The starting design is a 68-residue minibinder against the tRNA (guanine-N(1)-)-methyltransferase of Clostridioides difficile.

Target: MRFHIMTLFPEIFNSYMDESIMKRAVEKGIIEVHIYNIRDFSNNKHKKVDDYPFGGGAGMVMTPQPIYDTYKHIITTHNINNPSVIYLTPKGKVYNQSMAKQMSLKEDIILLCGHYEGIDERIIDLIVTDEISIGDYVLTGGELPALIMIDSISRLIPGVLNQEESFEEESFKDNLLEYPHYTRPRDFEGLKVPEVLLSGNHKKIDEWRREESIRITKERRFDLYKKSNEK

Starting design: ERRRPELSPLSQRFLARLSPADRRDVLAQLRRQAGNVDLGGRPAKWLEMKVQAPSSTTYMGVRAEEAQ

Predicted complex (target, then binder):
Amino acid sequence: MRFHIMTLFPEIFNSYMDESIMKRAVEKGIIEVHIYNIRDFSNNKHKKVDDYPFGGGAGMVMTPQPIYDTYKHIITTHNINNPSVIYLTPKGKVYNQSMAKQMSLKEDIILLCGHYEGIDERIIDLIVTDEISIGDYVLTGGELPALIMIDSISRLIPGVLNQEESFEEESFKDNLLEYPHYTRPRDFEGLKVPEVLLSGNHKKIDEWRREESIRITKERRFDLYKKSNEK
Amino acid sequence: ERRRPELSPLSQRFLARLSPADRRDVLAQLRRQAGNVDLGGRPAKWLEMKVQAPSSTTYMGVRAEEAQ
């Protein structure tokens, strides 16, 4: 899979690519990451990418020309026929594990990182295929949401996680939250590991884990619990 | 003996789409980085390489190995 990142702050991604499981994914040739500085595509002699909004208001808006030309460069360079172009915005559909799984099947994903008050709406109309929110809060830019998407998508691609990490990927399986985890010591500050986990009875352990997943999901995420009862 | 970079399938597709001049530039960057790698006595090693490509910074998988 190839990730194409359209950003004003390409350096934000460097530490993540150097220090994470993504480095291993790149080394194995499973993913490739291309980072484009939108400013490099500005026709303005000062490489300006923003302007005052029509109709007034506080702050600035990203202009359409630099974004459009970055996009055109990406799809031409990589011969992308049906691009998935994701704009990360609080106005978008709320991101979840199911969406990450669907996206993990694609060959190319373009991530458009906005800044200022937003981007010119005509760019959304022309090139954006998906508006995605990572939650009901506003960030200074789309780069952190883009990293969330890269991480969550990449770990679903075969060969990125090792076998042990794959066993830990149980959250949202069957629309259930993951069961509680315990490790050594058996007693921490008077809080003890549940005896069933110490029993060595794998059948009882599995039953306990499923019961806890159902209990926690019902208590904390009733919306997911309703889905787990659907066919 | 210069070390030769072996490209992953993704890296091969990327370089194949570049102009001849840009492809030569990226390959030169990869060769310089492969030449600086400590293989630790191994005949080859897969690496994350960071290159400056036309209008992008690209992270790609490359295998550095001893030539011939």

All structures and effects here are computed predictions, and none is confirmed by experiment. Target residues are labelled as such, and all others belong to the binder.

The binder's second strand pairs with a target strand, Thr57 and Tyr59 forming backbone hydrogen bonds with target Ile35 and Val33. Its first helix lies across target Arg2, Glu32, His34 and His78, while its first strand passes target Lys23 and Val26. Each step modifies the template, the best design so far.

## Step 1

In p.Phe14Tyr/p.Arg17Ser/p.Leu47Val, the original Phe14 rests on target His34 and His78, Arg17 meets target Asn79, and Leu47 grazes target Glu27. Incorporating these substitutions is predicted to boost affinity, and the variant becomes the template. Tyr14 also reaches target Glu32, and Ser17 hydrogen-bonds to the backbone of target Thr77. Either could help, while Val47 remains peripheral.

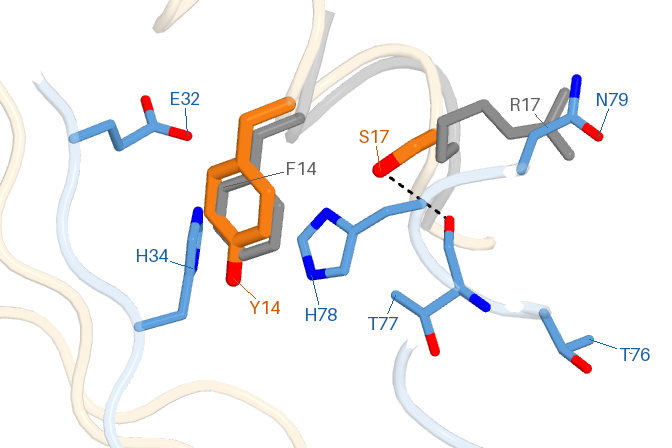
The p.Phe14Tyr/p.Arg17Ser sites, with old side chains gray, new ones orange, and target residues including Glu32, His34, Thr77 and His78 blue. In every panel, a dashed line is a polar contact in that particular model; the text goes by what most predictions agree on, which may be fewer bonds.

## Step 2

Here p.Ser11Tyr/p.Ser56Leu/p.Gly61His is examined. Ser11 brushes target Glu32, Ser56 lies against target Tyr36, and Gly61 shares a backbone hydrogen bond with target Val26. Predicted binding is greatly diminished, and the template stays. No reliable pose emerges. All three side chains grow, so crowding is plausible.

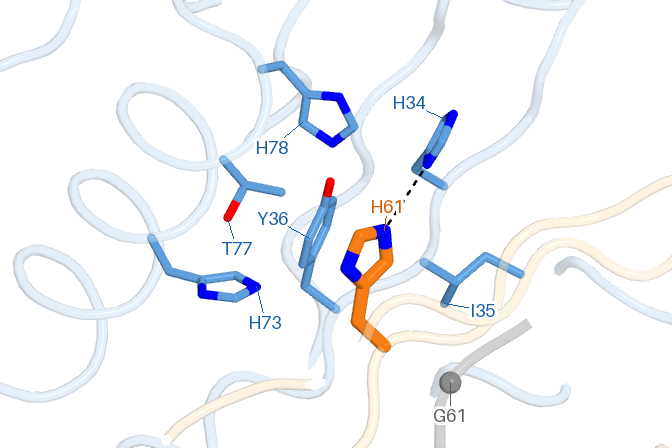
The p.Gly61His site with target His34, Tyr36 and His73, the old binder overlaid on the new pose.

## Step 3

This step tries p.Leu10Phe/p.Tyr14Gln/p.Val47His/p.Glu48Ala. Leu10 nestles against target Arg2, Ile31 and Glu32, and Tyr14 against target Glu32, His34 and His78. Val47 skims target Glu27, and Glu48 meets target Lys23 and Val26. Binding drops sharply, per the model, so the template is kept. The binder cannot be placed with confidence, perhaps because two of the first helix's main contacts change together.

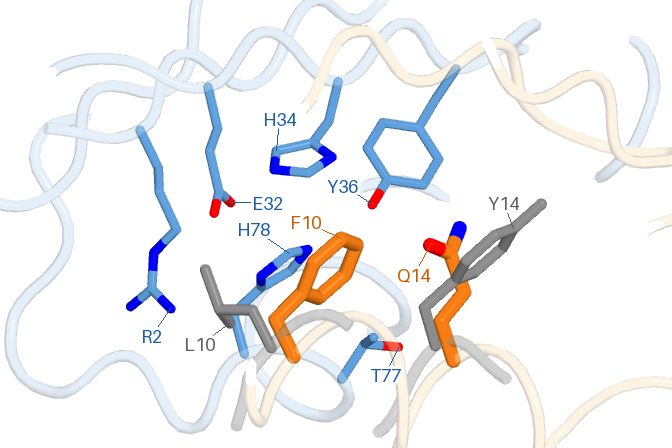
The p.Leu10Phe/p.Tyr14Gln sites with target Arg2, Glu32, His34 and His78, the old binder overlaid on the new pose.

## Step 4

Before p.Glu48Ser/p.Ser55Gly/p.Ser56Val, Glu48 sits near the like charge of target Asp18, Ser55 touches target Phe41 and His73, and Ser56 touches target Tyr36. Predicted binding strength seems slightly higher, and this variant becomes the template. Ser48 keeps contact with target Val26, Gly55 makes a backbone hydrogen bond with target Asn37, and Val56 covers target His34 and Tyr36. Reduced repulsion and longer strand pairing may help, though the two contacts gained in step 1 are lost.

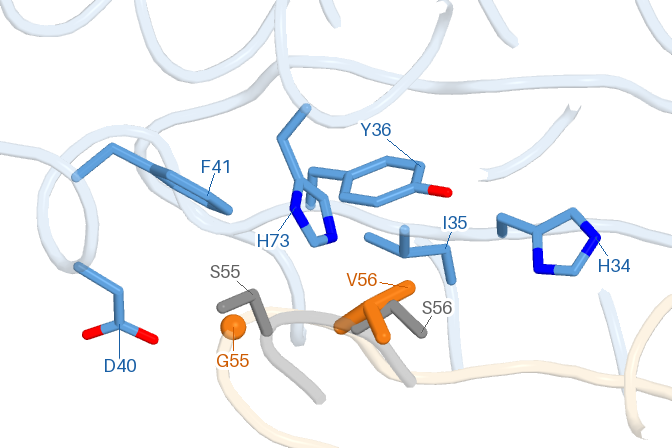
The p.Ser55Gly/p.Ser56Val sites with target His34, Tyr36, Phe41 and His73.

## Step 5

The pair p.Ser48Gly/p.Lys50Asn alters the first strand, where Ser48 rests on target Val26 and Lys50 just reaches target Asn14. It greatly weakens predicted affinity and is dropped. Gly48 only skims the target, and Asn50 has no lasting contact. Both residues are poor strand formers, which may loosen the binder's sheet.

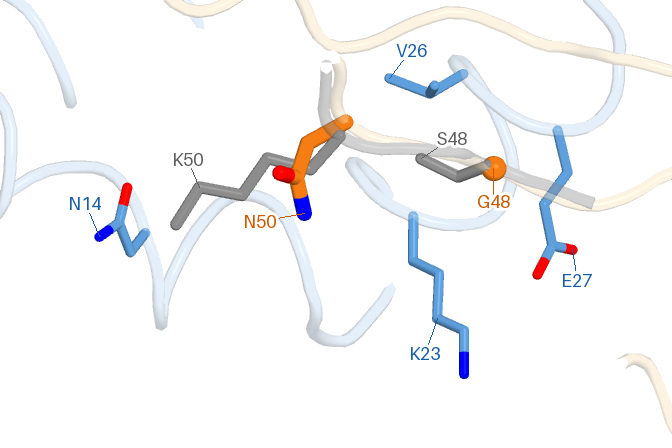
The p.Ser48Gly/p.Lys50Asn sites with target Asn14, Val26 and Glu27.

## Step 6

Next, p.Lys50Thr/p.Thr57Val replaces Lys50, at the fringe of target Asn14, and Thr57, paired with target Ile35. In the prediction it appears neutral, so the template stands. Thr50 makes no steady contact, and Val57 preserves the backbone pairing. Both are branched residues that suit strands, which may explain the tolerance.

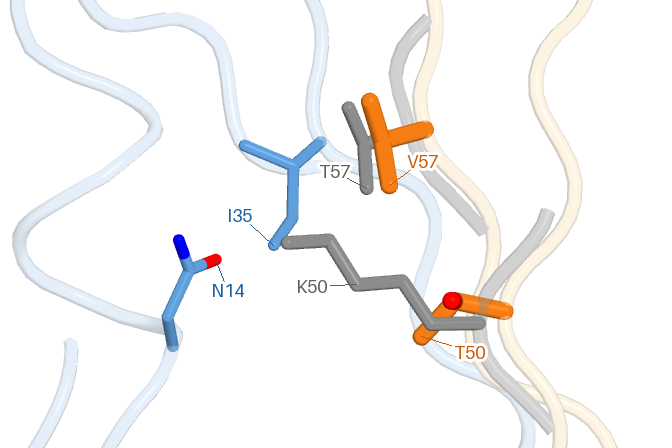
The p.Lys50Thr/p.Thr57Val sites with target Asn14 and Ile35.

## Step 7

Of the residues changed in p.Asp22Glu/p.Ser48Pro/p.Ala53Gly, only Ser48 has a steady partner, target Val26. Incorporating the set is expected to reduce affinity, and it is not kept. Pro48 shifts to target Lys23 and Glu27. Proline lacks a backbone NH and glycine is flexible, so either might unsettle the first strand.

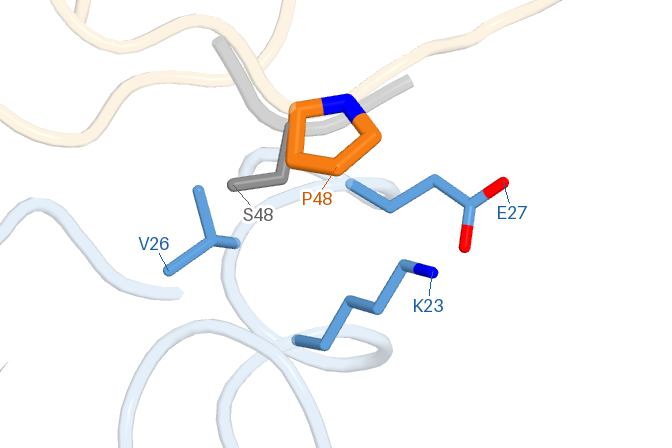
The p.Ser48Pro site with target Lys23, Val26 and Glu27.

## Step 8

Here p.Ser8His/p.Leu10Tyr/p.Gly55Val/p.Gly61His is examined. Ser8 grazes target Gly29, Leu10 lies on target Arg2, Ile31 and Glu32, Gly55 bonds to target Asn37, and Gly61 brushes target Val26 and Glu27. Modelled binding is severely diminished, and the template remains. There is no dependable pose to inspect, but added bulk at positions 10 and 61 echoes steps 3 and 2, suggesting limited room.

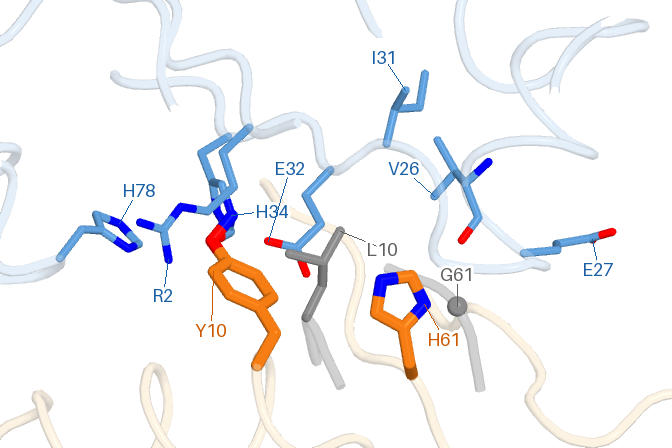
The p.Leu10Tyr/p.Gly61His sites with target Arg2, Val26, Ile31 and Glu32.

## Step 9

This step tries p.Arg13Tyr/p.Ser17Asn/p.Val56Arg. Arg13 sits near the like-charged target Arg2, Ser17 touches target Thr77, and Val56 covers target His34 and Tyr36. Binding drops, per the model, and nothing carries forward. Tyr13 hydrogen-bonds to the backbone of target His78, and Arg56 to target His73. However, Arg56 leaves target His34 and Asn17 makes only glancing contacts, so lost packing may outweigh the new bonds.

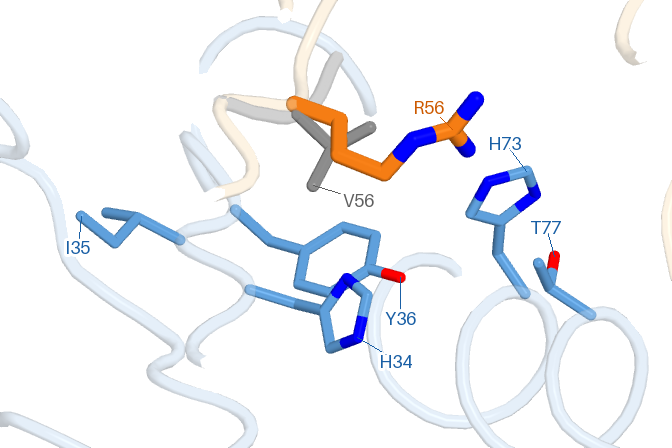
The p.Val56Arg site with target His34, Tyr36 and His73.

## Step 10

In p.Ser11Ala/p.Ser48Pro/p.Gly55Pro/p.Val56Ser, the outgoing Ser11 and Gly55 bond through their backbones to target Glu32 and Asn37, respectively. Ser48 meets target Val26, and Val56 meets target His34 and Tyr36. Computed binding strength seems far lower than for the template, which stays. Pro55 touches target Tyr36, Phe41 and His73 but loses the backbone bond, and Ser56 gives up target His34. Weaker strand pairing is a likely cause, and Pro48 may add to it.

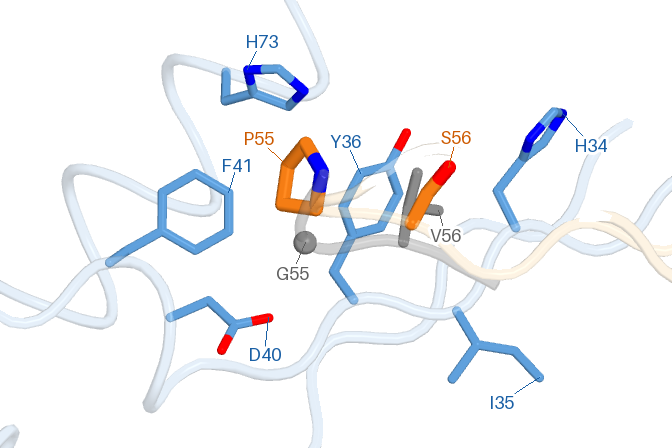
The p.Gly55Pro/p.Val56Ser sites with target His34, Tyr36, Phe41 and His73.

## Step 11

The set p.Ser8Thr/p.Ser17Tyr/p.Val47Asn changes Ser17, against target Thr77, along with Ser8 and Val47, which skim target Gly29 and Glu27. It weakens predicted affinity and is set aside. Tyr17 spreads over target Thr77, His78 and Asn79, but Leu10 loses target Arg2 and Tyr59 loses target Val26. The larger ring may shift the binder, though the contacts give no clear answer.

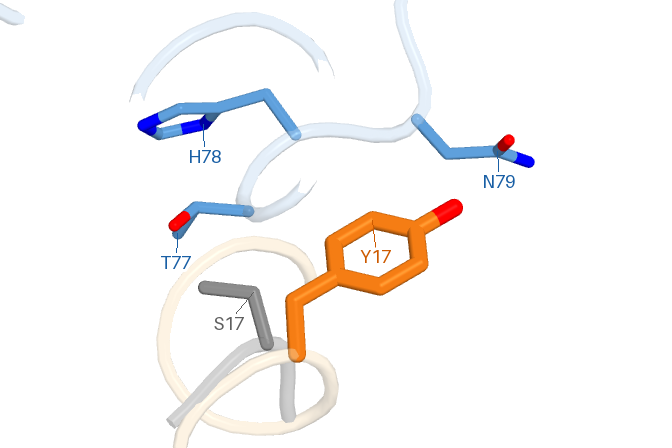
The p.Ser17Tyr site with target Thr77, His78 and Asn79.

## Step 12

Both residues replaced in p.Thr57Ala/p.Tyr59Trp pair with the target strand. Tyr59 also hydrogen-bonds to target Asn14 and lies among target Met17, Val26 and Ile35. The change appears neutral for modelled binding, and the template is retained. Both backbone bonds survive, and Trp59 covers the same patch while hydrogen-bonding to target Asp18. The site seems to accept either large aromatic.

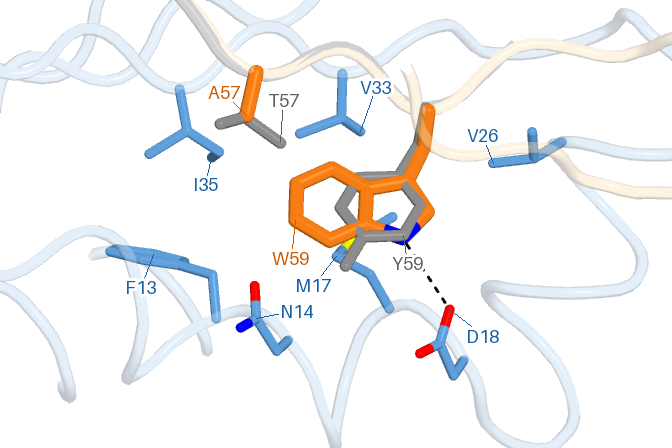
The p.Thr57Ala/p.Tyr59Trp sites with target Asn14, Met17, Asp18, Val26 and Ile35.

## Step 13

Before p.Gln12Arg/p.Tyr14Phe/p.Ser48Gln, Gln12 has no steady partner, Tyr14 rests on target His34 and His78, and Ser48 on target Val26. Incorporating these is expected to leave affinity about the same, so the template holds. Gln48 hydrogen-bonds to target Asp18 and the backbone of target Met17, while Phe14 loses target His78. Gains and losses may cancel.

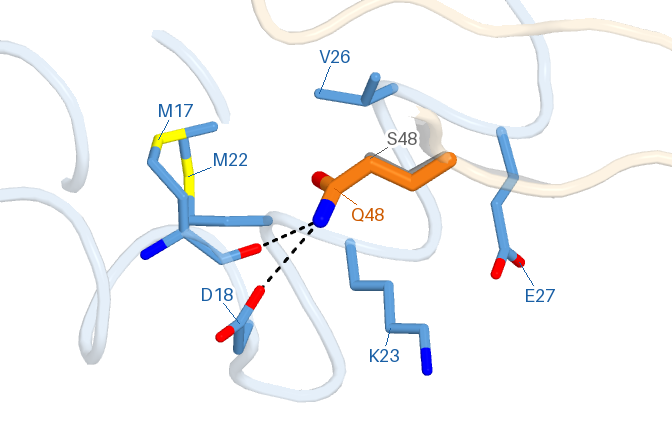
The p.Ser48Gln site with target Met17, Asp18, Lys23 and Val26.

## Step 14

Here p.Lys50Leu/p.Tyr59Gln/p.Gly61Phe is examined. Tyr59 covers target Met17, Val26 and Ile35, while Lys50 lightly touches target Asn14 and Gly61 skims target Val26 and Glu27. Predicted binding is greatly diminished, and the template is unchanged. No trustworthy pose results. Losing the aromatic ring at 59 and crowding position 61 are both plausible causes.

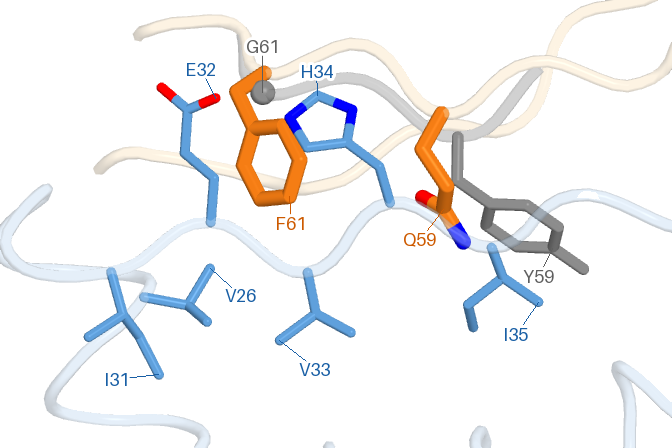
The p.Tyr59Gln/p.Gly61Phe sites with target Val26, Val33 and Ile35, the old binder overlaid on the new pose.

## Step 15

This step tries p.Ser11Ala/p.Gly35Ala/p.Asn36Arg/p.Glu66Val. Only Ser11 has a steady contact, its backbone bond to target Glu32. Binding rises, per the model, and the variant becomes the template. Ala11 keeps that bond and the others stay off the interface, so contacts do not explain the gain. Alanine at 11 and 35 may stabilize the binder's helices.

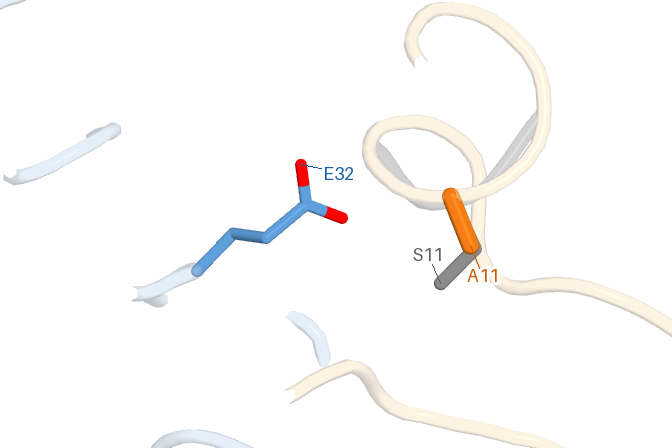
The p.Ser11Ala site with target Glu32.

## Step 16

The pair p.Leu27Glu/p.Leu30Ile changes two leucines in the binder's second helix, neither in lasting contact with the target. Predicted binding strength seems slightly higher than for the template, and both substitutions are kept. The new residues also stay clear of the target, so any benefit is presumably indirect.

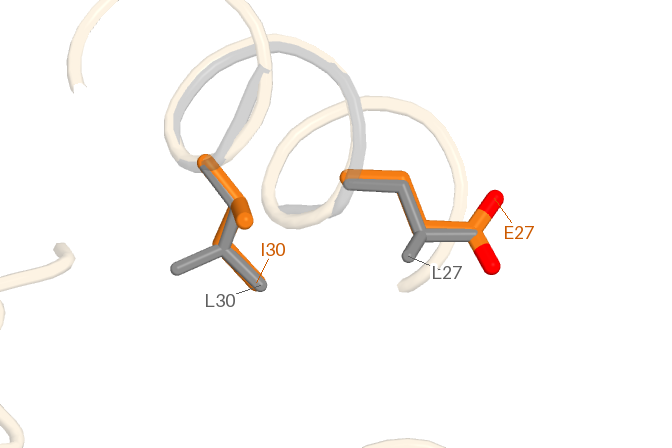
The p.Leu27Glu/p.Leu30Ile sites, with no target residue near enough to draw.

## The resulting design

The step 16 variant ranks best overall, far above the start, with a confidently predicted interface. It carries the substitutions from steps 1, 4, 15 and 16.

Final design: ERRRPELSPLAQRYLASLSPADRRDVEAQIRRQAARVDLGGRPAKWVSMKVQAPGVTTYMGVRAEVAQ

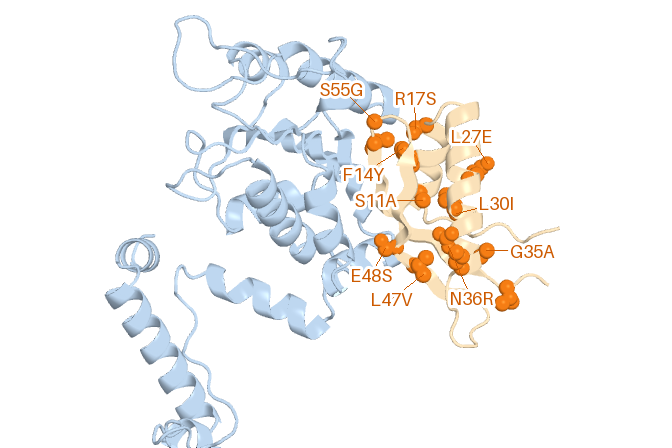
The whole final complex, with the target pale blue, the binder pale orange, and side chains that differ from the start as orange spheres.

Because substitutions always come in groups, the preferences of single positions are inferences. The predictions favor a binder whose backbone at 55, 57, 59 and 61 bonds to target Asn37, Ile35, Val33 and Val26. That stretch does best with glycine at both ends, valine at 56 over target His34 and Tyr36, and a large aromatic at 59 against target Met17, Val26 and Ile35. Position 57 accepts threonine, valine or alanine.

On the first helix, the predictions favor leucine at 10, small residues at 11 and 17, and an aromatic at 14 against target His34. Position 48 suits a neutral polar residue, such as serine or glutamine, near target Asp18 and Val26. They disfavor aromatics at 10, bulk at 61, proline or valine at 55, and proline or glycine at 48.